# A nanobody against a conserved archaeal protein

A tryptophan, with its broad indole ring, sat on a helix at the heart of the site, on a conserved archaeal protein from Sulfolobus acidocaldarius. Other aromatic side chains lay nearby, along with several charged ones. All structures and outcomes described here were predicted by a model, and none was measured.

Target sequence: MIRFTVCKDFPSHIKNQVWQIASDVKRMTEFWRGIKELNVVKNGDFYEGSVHFAFPASGKIRIEIENSLVRLVYLSGPMKGTQEISINETKLCSNWNVKLNFPYLLFERWIRDHFEQGARNALKRIVDSVQDSS

Starting nanobody sequence: QVQLVESGGGLVQPGGSLRLSCAASRSVSSFLWVGWYRQAPGKERESVASHFLSDYIEYADSVKGRFTISRDNAKNTVYLQMNSLKPEDTAVYYCTTLEYDDDDTSWGQGTQVTVSS

Predicted structure:
Amino acid sequence: MIRFTVCKDFPSHIKNQVWQIASDVKRMTEFWRGIKELNVVKNGDFYEGSVHFAFPASGKIRIEIENSLVRLVYLSGPMKGTQEISINETKLCSNWNVKLNFPYLLFERWIRDHFEQGARNALKRIVDSVQDSS
Amino acid sequence: QVQLVESGGGLVQPGGSLRLSCAASRSVSSFLWVGWYRQAPGKERESVASHFLSDYIEYADSVKGRFTISRDNAKNTVYLQMNSLKPEDTAVYYCTTLEYDDDDTSWGQGTQVTVSS
């Protein structure tokens, strides 16, 4: 089981711009580079479709968007579980709770490190994109 | 970013063999995953062989039993041994990797393999 949370701080006055970027499903692969393709369509209150990862695996995904929360639900492929992107006044956070399927379970420590570093980098890219555009 | 340089492509007759090499600018022991992809004219790029840490290896069904991926840590090189080559193996072959502490993949420039009479 891979469980971790990482956060990136930002000045409170840019919160709305940060969330606008972080919750934009169409731009997710610009910031989350561990995702190479995200082929989803909107179906009512959520998106669903397929995801292709940086390592050679793909699966089915559902994306649920709430007021201050985006939940990526991994339904099949290399893993099952959730990654949640959330925001408060000064932090953008990524919270992971996923279980790897065989054979990727054999490399769980290295895959956890890859996900954790990928999440830190993605949150930084999102915040920096708002700050650098000023 | 790791630099990858492929070599060993060329023209070969059906049933022949080639060995592709992929020289890396950093230690191959740091690769969470390394693989070979190929792209034939007018087709999408497809995975051919993947080598994970702990010697877990996957092959595309179309090359199983004919192709072998390997690493040589001392030479910082990844190999693809291609035996019993078929015309449908004709493509540009790319080496690609993901380091375990990175969230982006690196790609070589590719090497052409042509299998024809």

Residues are numbered sequentially along each chain, not by an antibody scheme. The binder's CDR1 and CDR2 covered mostly aromatic target surface, including that tryptophan, Trp110, while acidic residues of CDR3 reached the target's Arg33, Lys36 and Arg125. Each candidate carried replacements in the template, the best binder design up to that point.

## Asparagine in place of Leu98, leucine in place of Asp103

The call for this pair was that predicted binding went down. Leu98 had rested against the target's Ala54, Phe55 and His114. Asp103 had formed a salt bridge with target Arg125 and hydrogen bonds with Asn121 and the Gly34 backbone. The candidate could not be placed reliably, perhaps because it put a polar group in a greasy spot and a greasy group in a polar one.

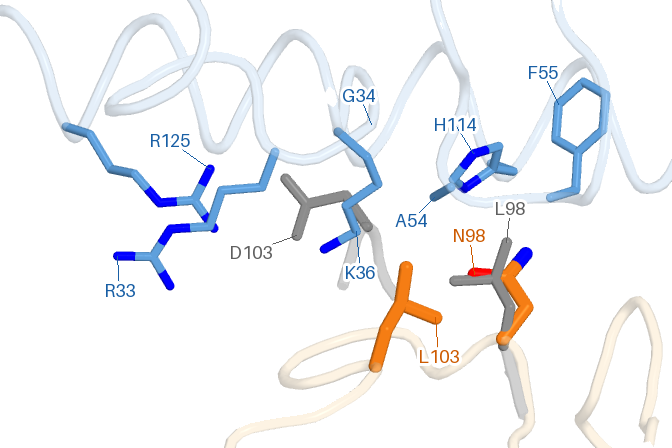
Asn98 and Leu103 laid onto the earlier pose near target Phe55, His114 and Arg125, with old side chains gray, new ones orange and target residues blue. The close-ups each come from a single predicted structure, whose polar contacts are dashed; the description keeps to bonds found in a majority of the models.

## Serine in place of Asp102, threonine in place of Asp104

Of the template and this candidate, the better predicted binder was the template. Asp102 had made a backbone hydrogen bond to the target's His114, and Asp104 had paired with its Arg33 and Lys36. No dependable pose emerged. Removing two negative charges beside a basic patch was a plausible cause.

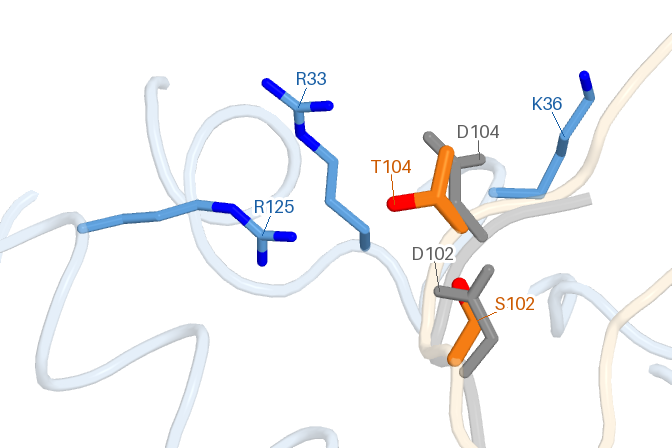
Ser102 and Thr104 with target Arg33, Lys36 and Arg125.

## Proline in place of Leu53

The likely effect of proline was that predicted binding became neither stronger nor weaker. Leucine had touched the target's Trp110, and the proline ring lay against both Trp110 and Phe107. Elsewhere, binder Asp102 lost its hydrogen bond to target His114, which may have offset any gain. Leucine was kept.

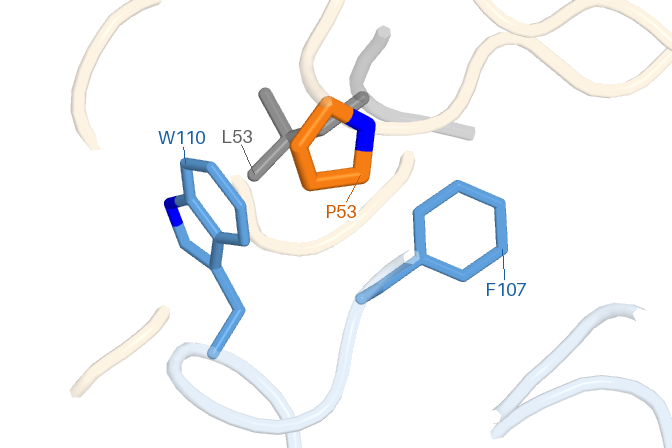
Proline in place of Leu53, with target Phe107 and Trp110.

## Valine in place of Tyr56

Valine, compared with the template's tyrosine, was predicted to reduce affinity. The tyrosine had covered the target's Pro103 and Phe107, and without it the pose became uncertain. A short, branched side chain probably could not span the same surface.

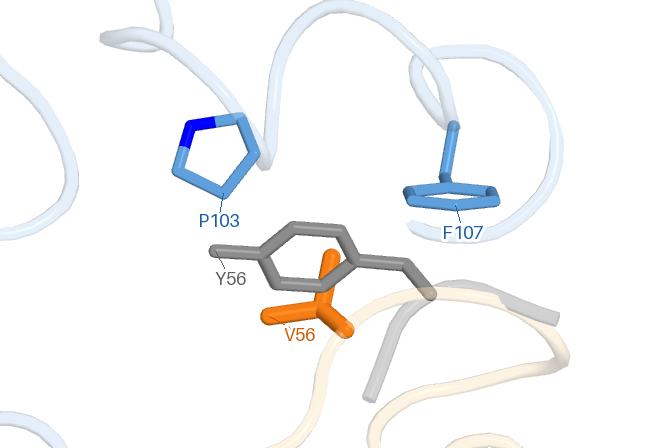
Valine in place of Tyr56, with target Pro103 and Phe107.

## Tyrosine in place of Asp103

Here the prediction was that binding fell, and the model settled on no clear pose. Tyrosine can form hydrogen bonds, but it is bulky and lacks the charge that had paired with the target's Arg125. Together with the earlier leucine candidate, this suggested that position 103 suited a small acidic residue.

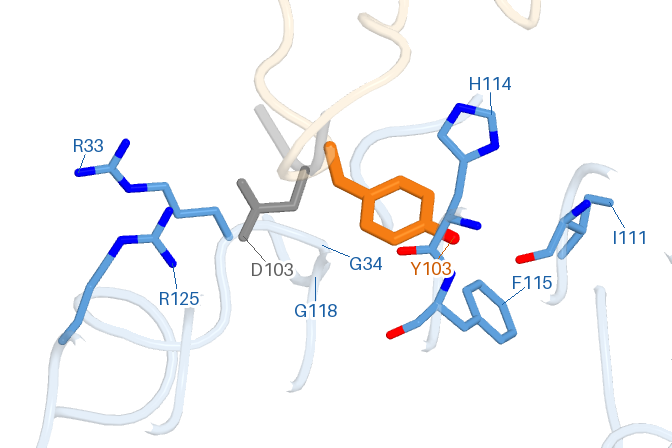
Tyrosine in place of Asp103, with target residues including Arg33, Gly118 and Arg125.

## Phenylalanine in place of Leu98, leucine in place of Tyr100

Between the two designs, the template was expected to bind better. The candidate had no trustworthy pose. Phenylalanine may have crowded the space beside the target's Ala54 and Phe55, or leucine may have covered its Trp110 less well than tyrosine had.

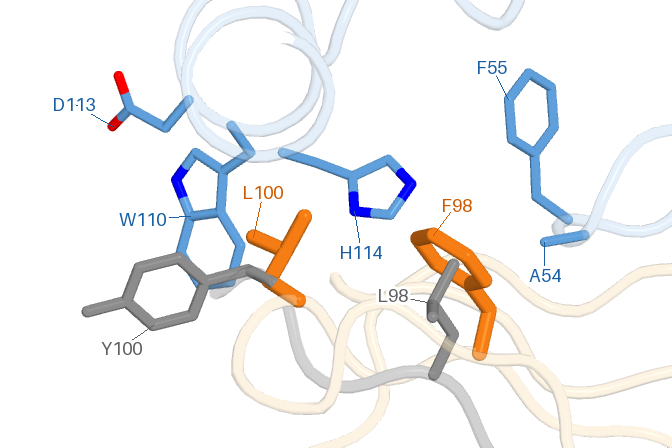
Phe98 and Leu100 with target Ala54, Phe55, Trp110 and His114.

## Isoleucine in place of Leu98, arginine in place of Tyr100

The predicted effect of these replacements was stronger binding. Isoleucine kept contact with the target's Ala54 and Phe55 but not His114. Arginine still lay on Trp110 and added a backbone hydrogen bond to His114. Its flat, positive tip can suit an indole ring, although neither replacement could be credited alone. Despite some lost CDR3 contacts, including the salt bridge to target Lys36, this candidate became the template.

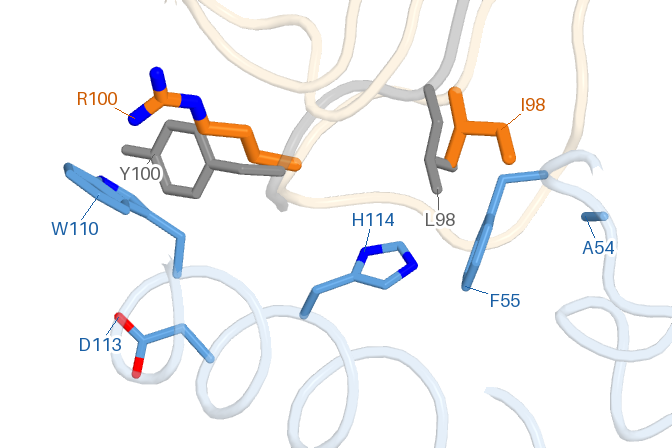
Ile98 and Arg100 with target Ala54, Phe55, Trp110, Asp113 and His114.

## Leucine in place of Asp55, glutamate in place of Asp104

This pair was predicted to reduce affinity sharply. Asp55 had only grazed the target's Phe107, while Asp104 had formed a salt bridge with its Arg33. Glutamate preserved that charge, so the old contacts offered little explanation for why no convincing pose was found.

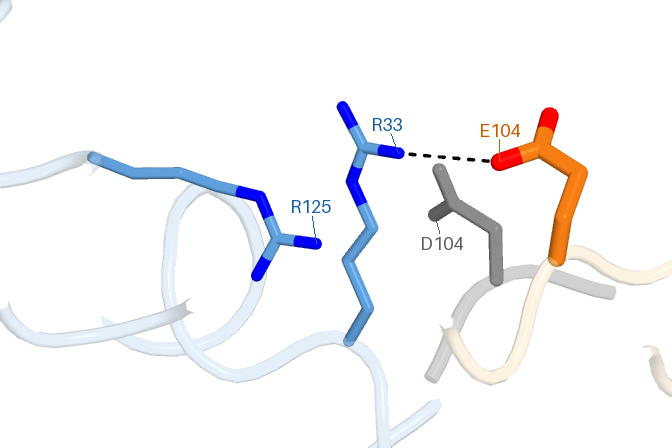
Glutamate in place of Asp104, with target Arg33 and Arg125.

## Tyrosine in place of Trp33, proline in place of Leu53

The call for this combination was that modelled binding went up. The smaller tyrosine touched the target's Pro56 but gave up Phe55, and proline retained Phe107 and Trp110. Binder Leu32 gained contact with target Trp110, while Arg100 lost its bond to His114. Proline had been neutral on an earlier template, so the gain might have come from tyrosine or from the two together. Both were carried forward.

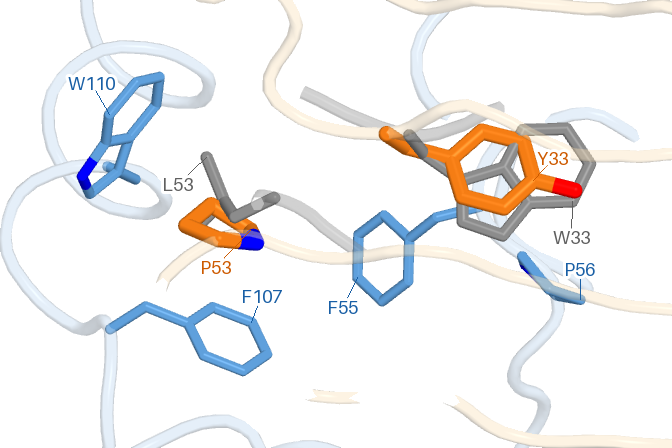
Tyr33 and Pro53 with target Phe55, Pro56, Phe107 and Trp110.

## Serine in place of Phe52, leucine in place of Thr105

Of the two designs, the template was by far the better predicted binder. Phe52 had nestled among the target's Phe55, Pro56, Tyr104 and Phe107, whereas Thr105 had merely brushed its Ala54. The candidate's pose was unresolved. Losing the central aromatic ring seemed the likelier cause, though it was not tested alone.

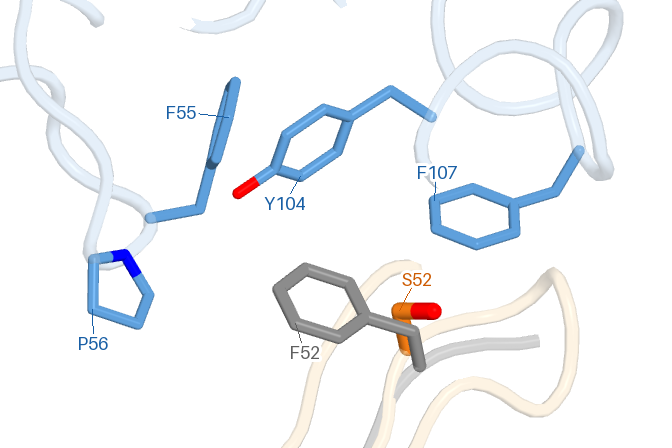
Serine in place of Phe52, laid onto the earlier pose, with target Phe55, Pro56, Tyr104 and Phe107.

## Glycine in place of Pro53, leucine in place of Ile98

The expected effect was much weaker binding. Glycine scarcely reached the target's Phe107 and Trp110, and may also have loosened CDR2. Leucine traded target Ala54 for His114. Binder Asp104 regained target Lys36 but lost a salt bridge with Arg125.

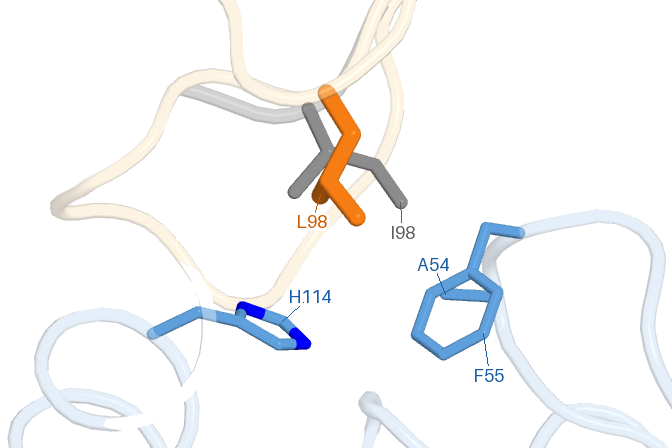
Leucine in place of Ile98, with target Ala54, Phe55 and His114.

## Leucine in place of Ile98, proline in place of Asp104

Relative to the template, this pair was predicted to lower affinity. Leucine touched the target's Ala54, Phe55 and His114, but proline made no lasting contact where aspartate had bridged Arg33 and Arg125. The missing charge probably mattered, although leucine could have contributed.

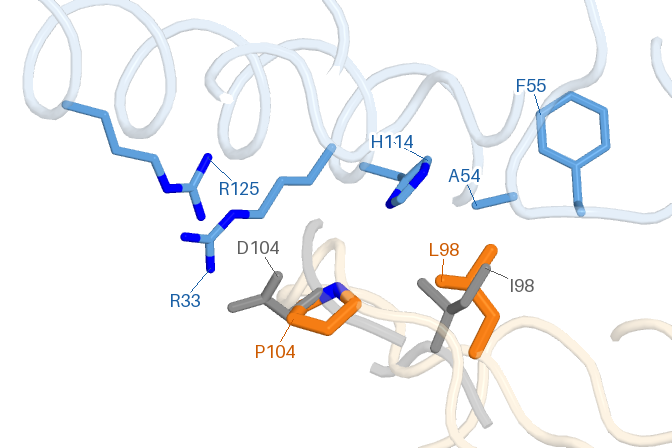
Leu98 and Pro104 with target Arg33, Ala54, Phe55, His114 and Arg125.

## Serine in place of Asp101, proline in place of Asp104

In this case predicted binding dropped steeply. Asp101 had only skimmed the target's Gln117, and serine gained a hydrogen bond to its His114 backbone. Proline again forfeited both arginine salt bridges. Binder Asp102 took over the bonds to target Asn121 and Arg125 from Asp103, suggesting that the loop had shifted.

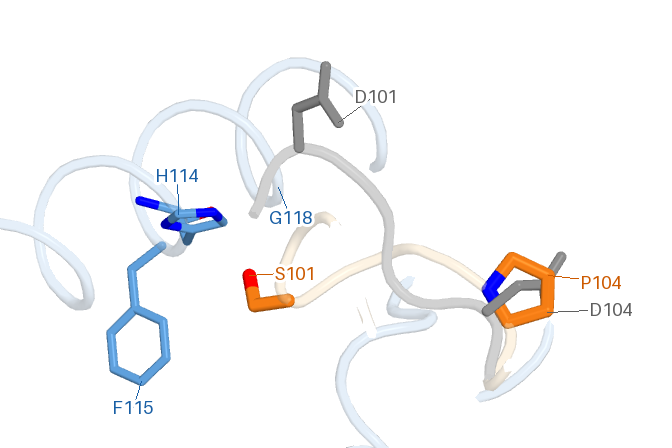
Ser101 and Pro104, with the old binder laid onto the new pose, near target His114, Phe115 and Gly118.

## Methionine in place of Phe31

Of the template and the methionine candidate, the better predicted binder was the candidate, which became the template. Both side chains made only glancing contact with the target's Trp110, so the benefit was probably indirect. Binder Tyr33 gained target Phe55, and Glu99 and Arg100 formed backbone hydrogen bonds to His114, while Phe52 lost Pro56.

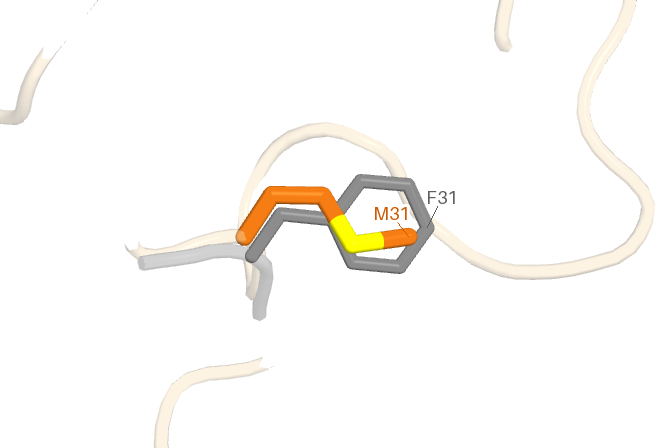
Methionine in place of Phe31, with no target residue close enough to be drawn.

## Threonine in place of Ile57, glutamate in place of Asp104

The computed effect of this pair was tighter binding. Neither residue at position 57 held on to the target. Aspartate had paired only with the target's Arg33 in this template, and the longer glutamate reached Arg125 as well, although binder Glu99 and Arg100 lost their bonds to His114. Glutamate had earlier fared badly alongside Leu55, so any benefit appeared to depend on context. Both replacements were kept.

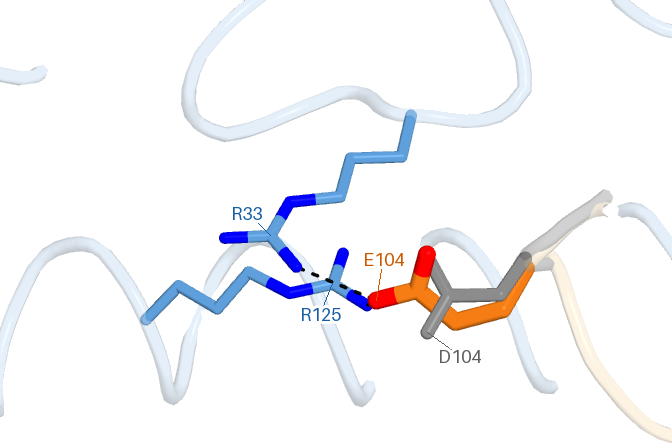
Glutamate in place of Asp104, with target Arg33 and Arg125.

## Threonine in place of Ser54

Threonine was predicted to preserve the template's affinity. Serine had lightly touched the target's Leu106, and threonine also skimmed Phe107. The extra methyl group apparently buried too little surface to matter, and serine stayed.

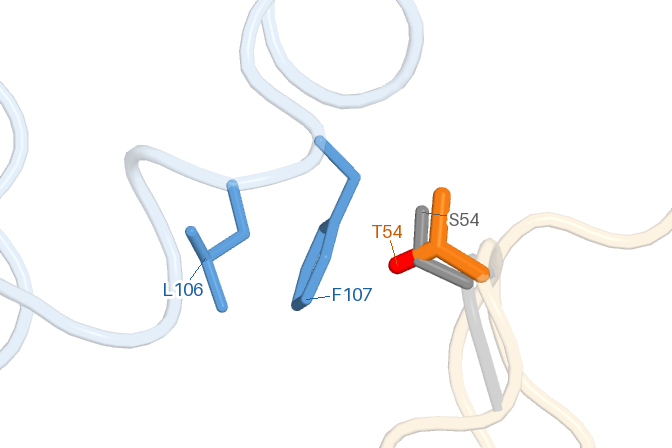
Threonine in place of Ser54, with target Leu106 and Phe107.

## Lysine in place of Pro53, glutamine in place of Asp102

The call here was that computed binding went far down. Lysine still met the target's Phe107 and Trp110, but brought charge and flexibility to a nonpolar patch. Glutamine kept the backbone bond to target His114 and lost the hydrogen bond to Asn121. Binder Leu32 also slipped away from target Ile111. Either replacement could have been responsible.

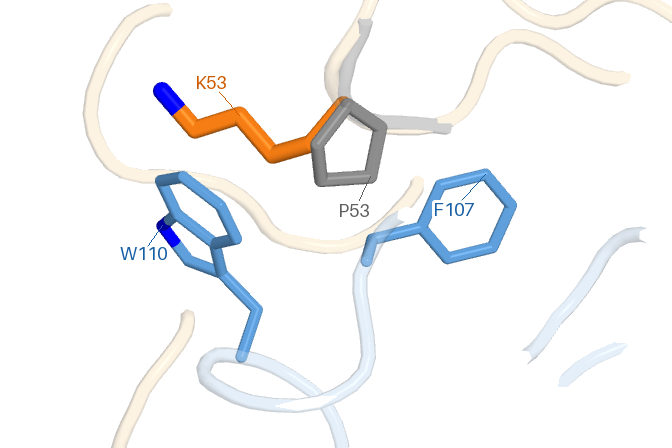
Lysine in place of Pro53, with target Phe107 and Trp110.

## What the target favored

The best design carried Met31, Tyr33, Pro53, Thr57, Ile98, Arg100 and Glu104. It had a confidently modelled interface and was predicted to bind far better than the starting nanobody.

Final sequence: QVQLVESGGGLVQPGGSLRLSCAASRSVSSMLYVGWYRQAPGKERESVASHFPSDYTEYADSVKGRFTISRDNAKNTVYLQMNSLKPEDTAVYYCTTIERDDDETSWGQGTQVTVSS

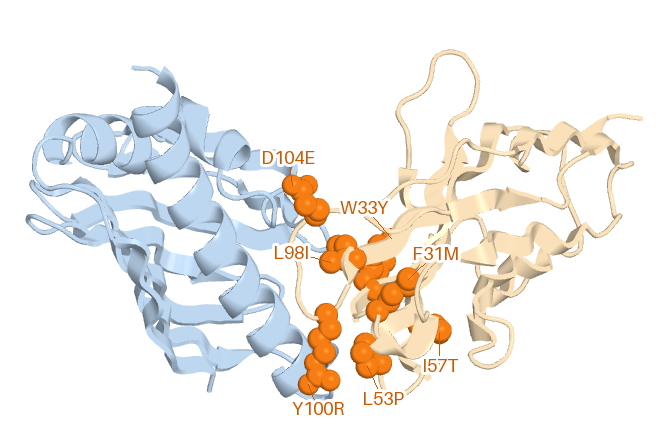
The final complex, with the target pale blue, the binder pale orange and side chains that differ from the start as orange spheres.

The predictions favored nonpolar cover for the target's aromatic surface. Rings at binder positions 33, 52 and 56 covered target Phe55, Pro56, Pro103, Tyr104 and Phe107. Leu32 and proline or leucine at 53 met target Trp110, and a medium-sized aliphatic residue at 98 suited Ala54 and Phe55. Binder Arg100 lay on target Trp110 and paired with Asp113, albeit close to the like charge of Arg109.

At the polar end, the predictions favored an acidic CDR3: aspartate at 102 and 103, and aspartate or glutamate at 104, facing the target's Asn121, Arg125 and Arg33. They argued against removing those charges, shrinking the rings at 52 and 56, or placing glycine or lysine at 53. Only the replacements of Tyr56 and Asp103 had been shown to hurt predicted binding on their own, so the other cautions rested on paired changes.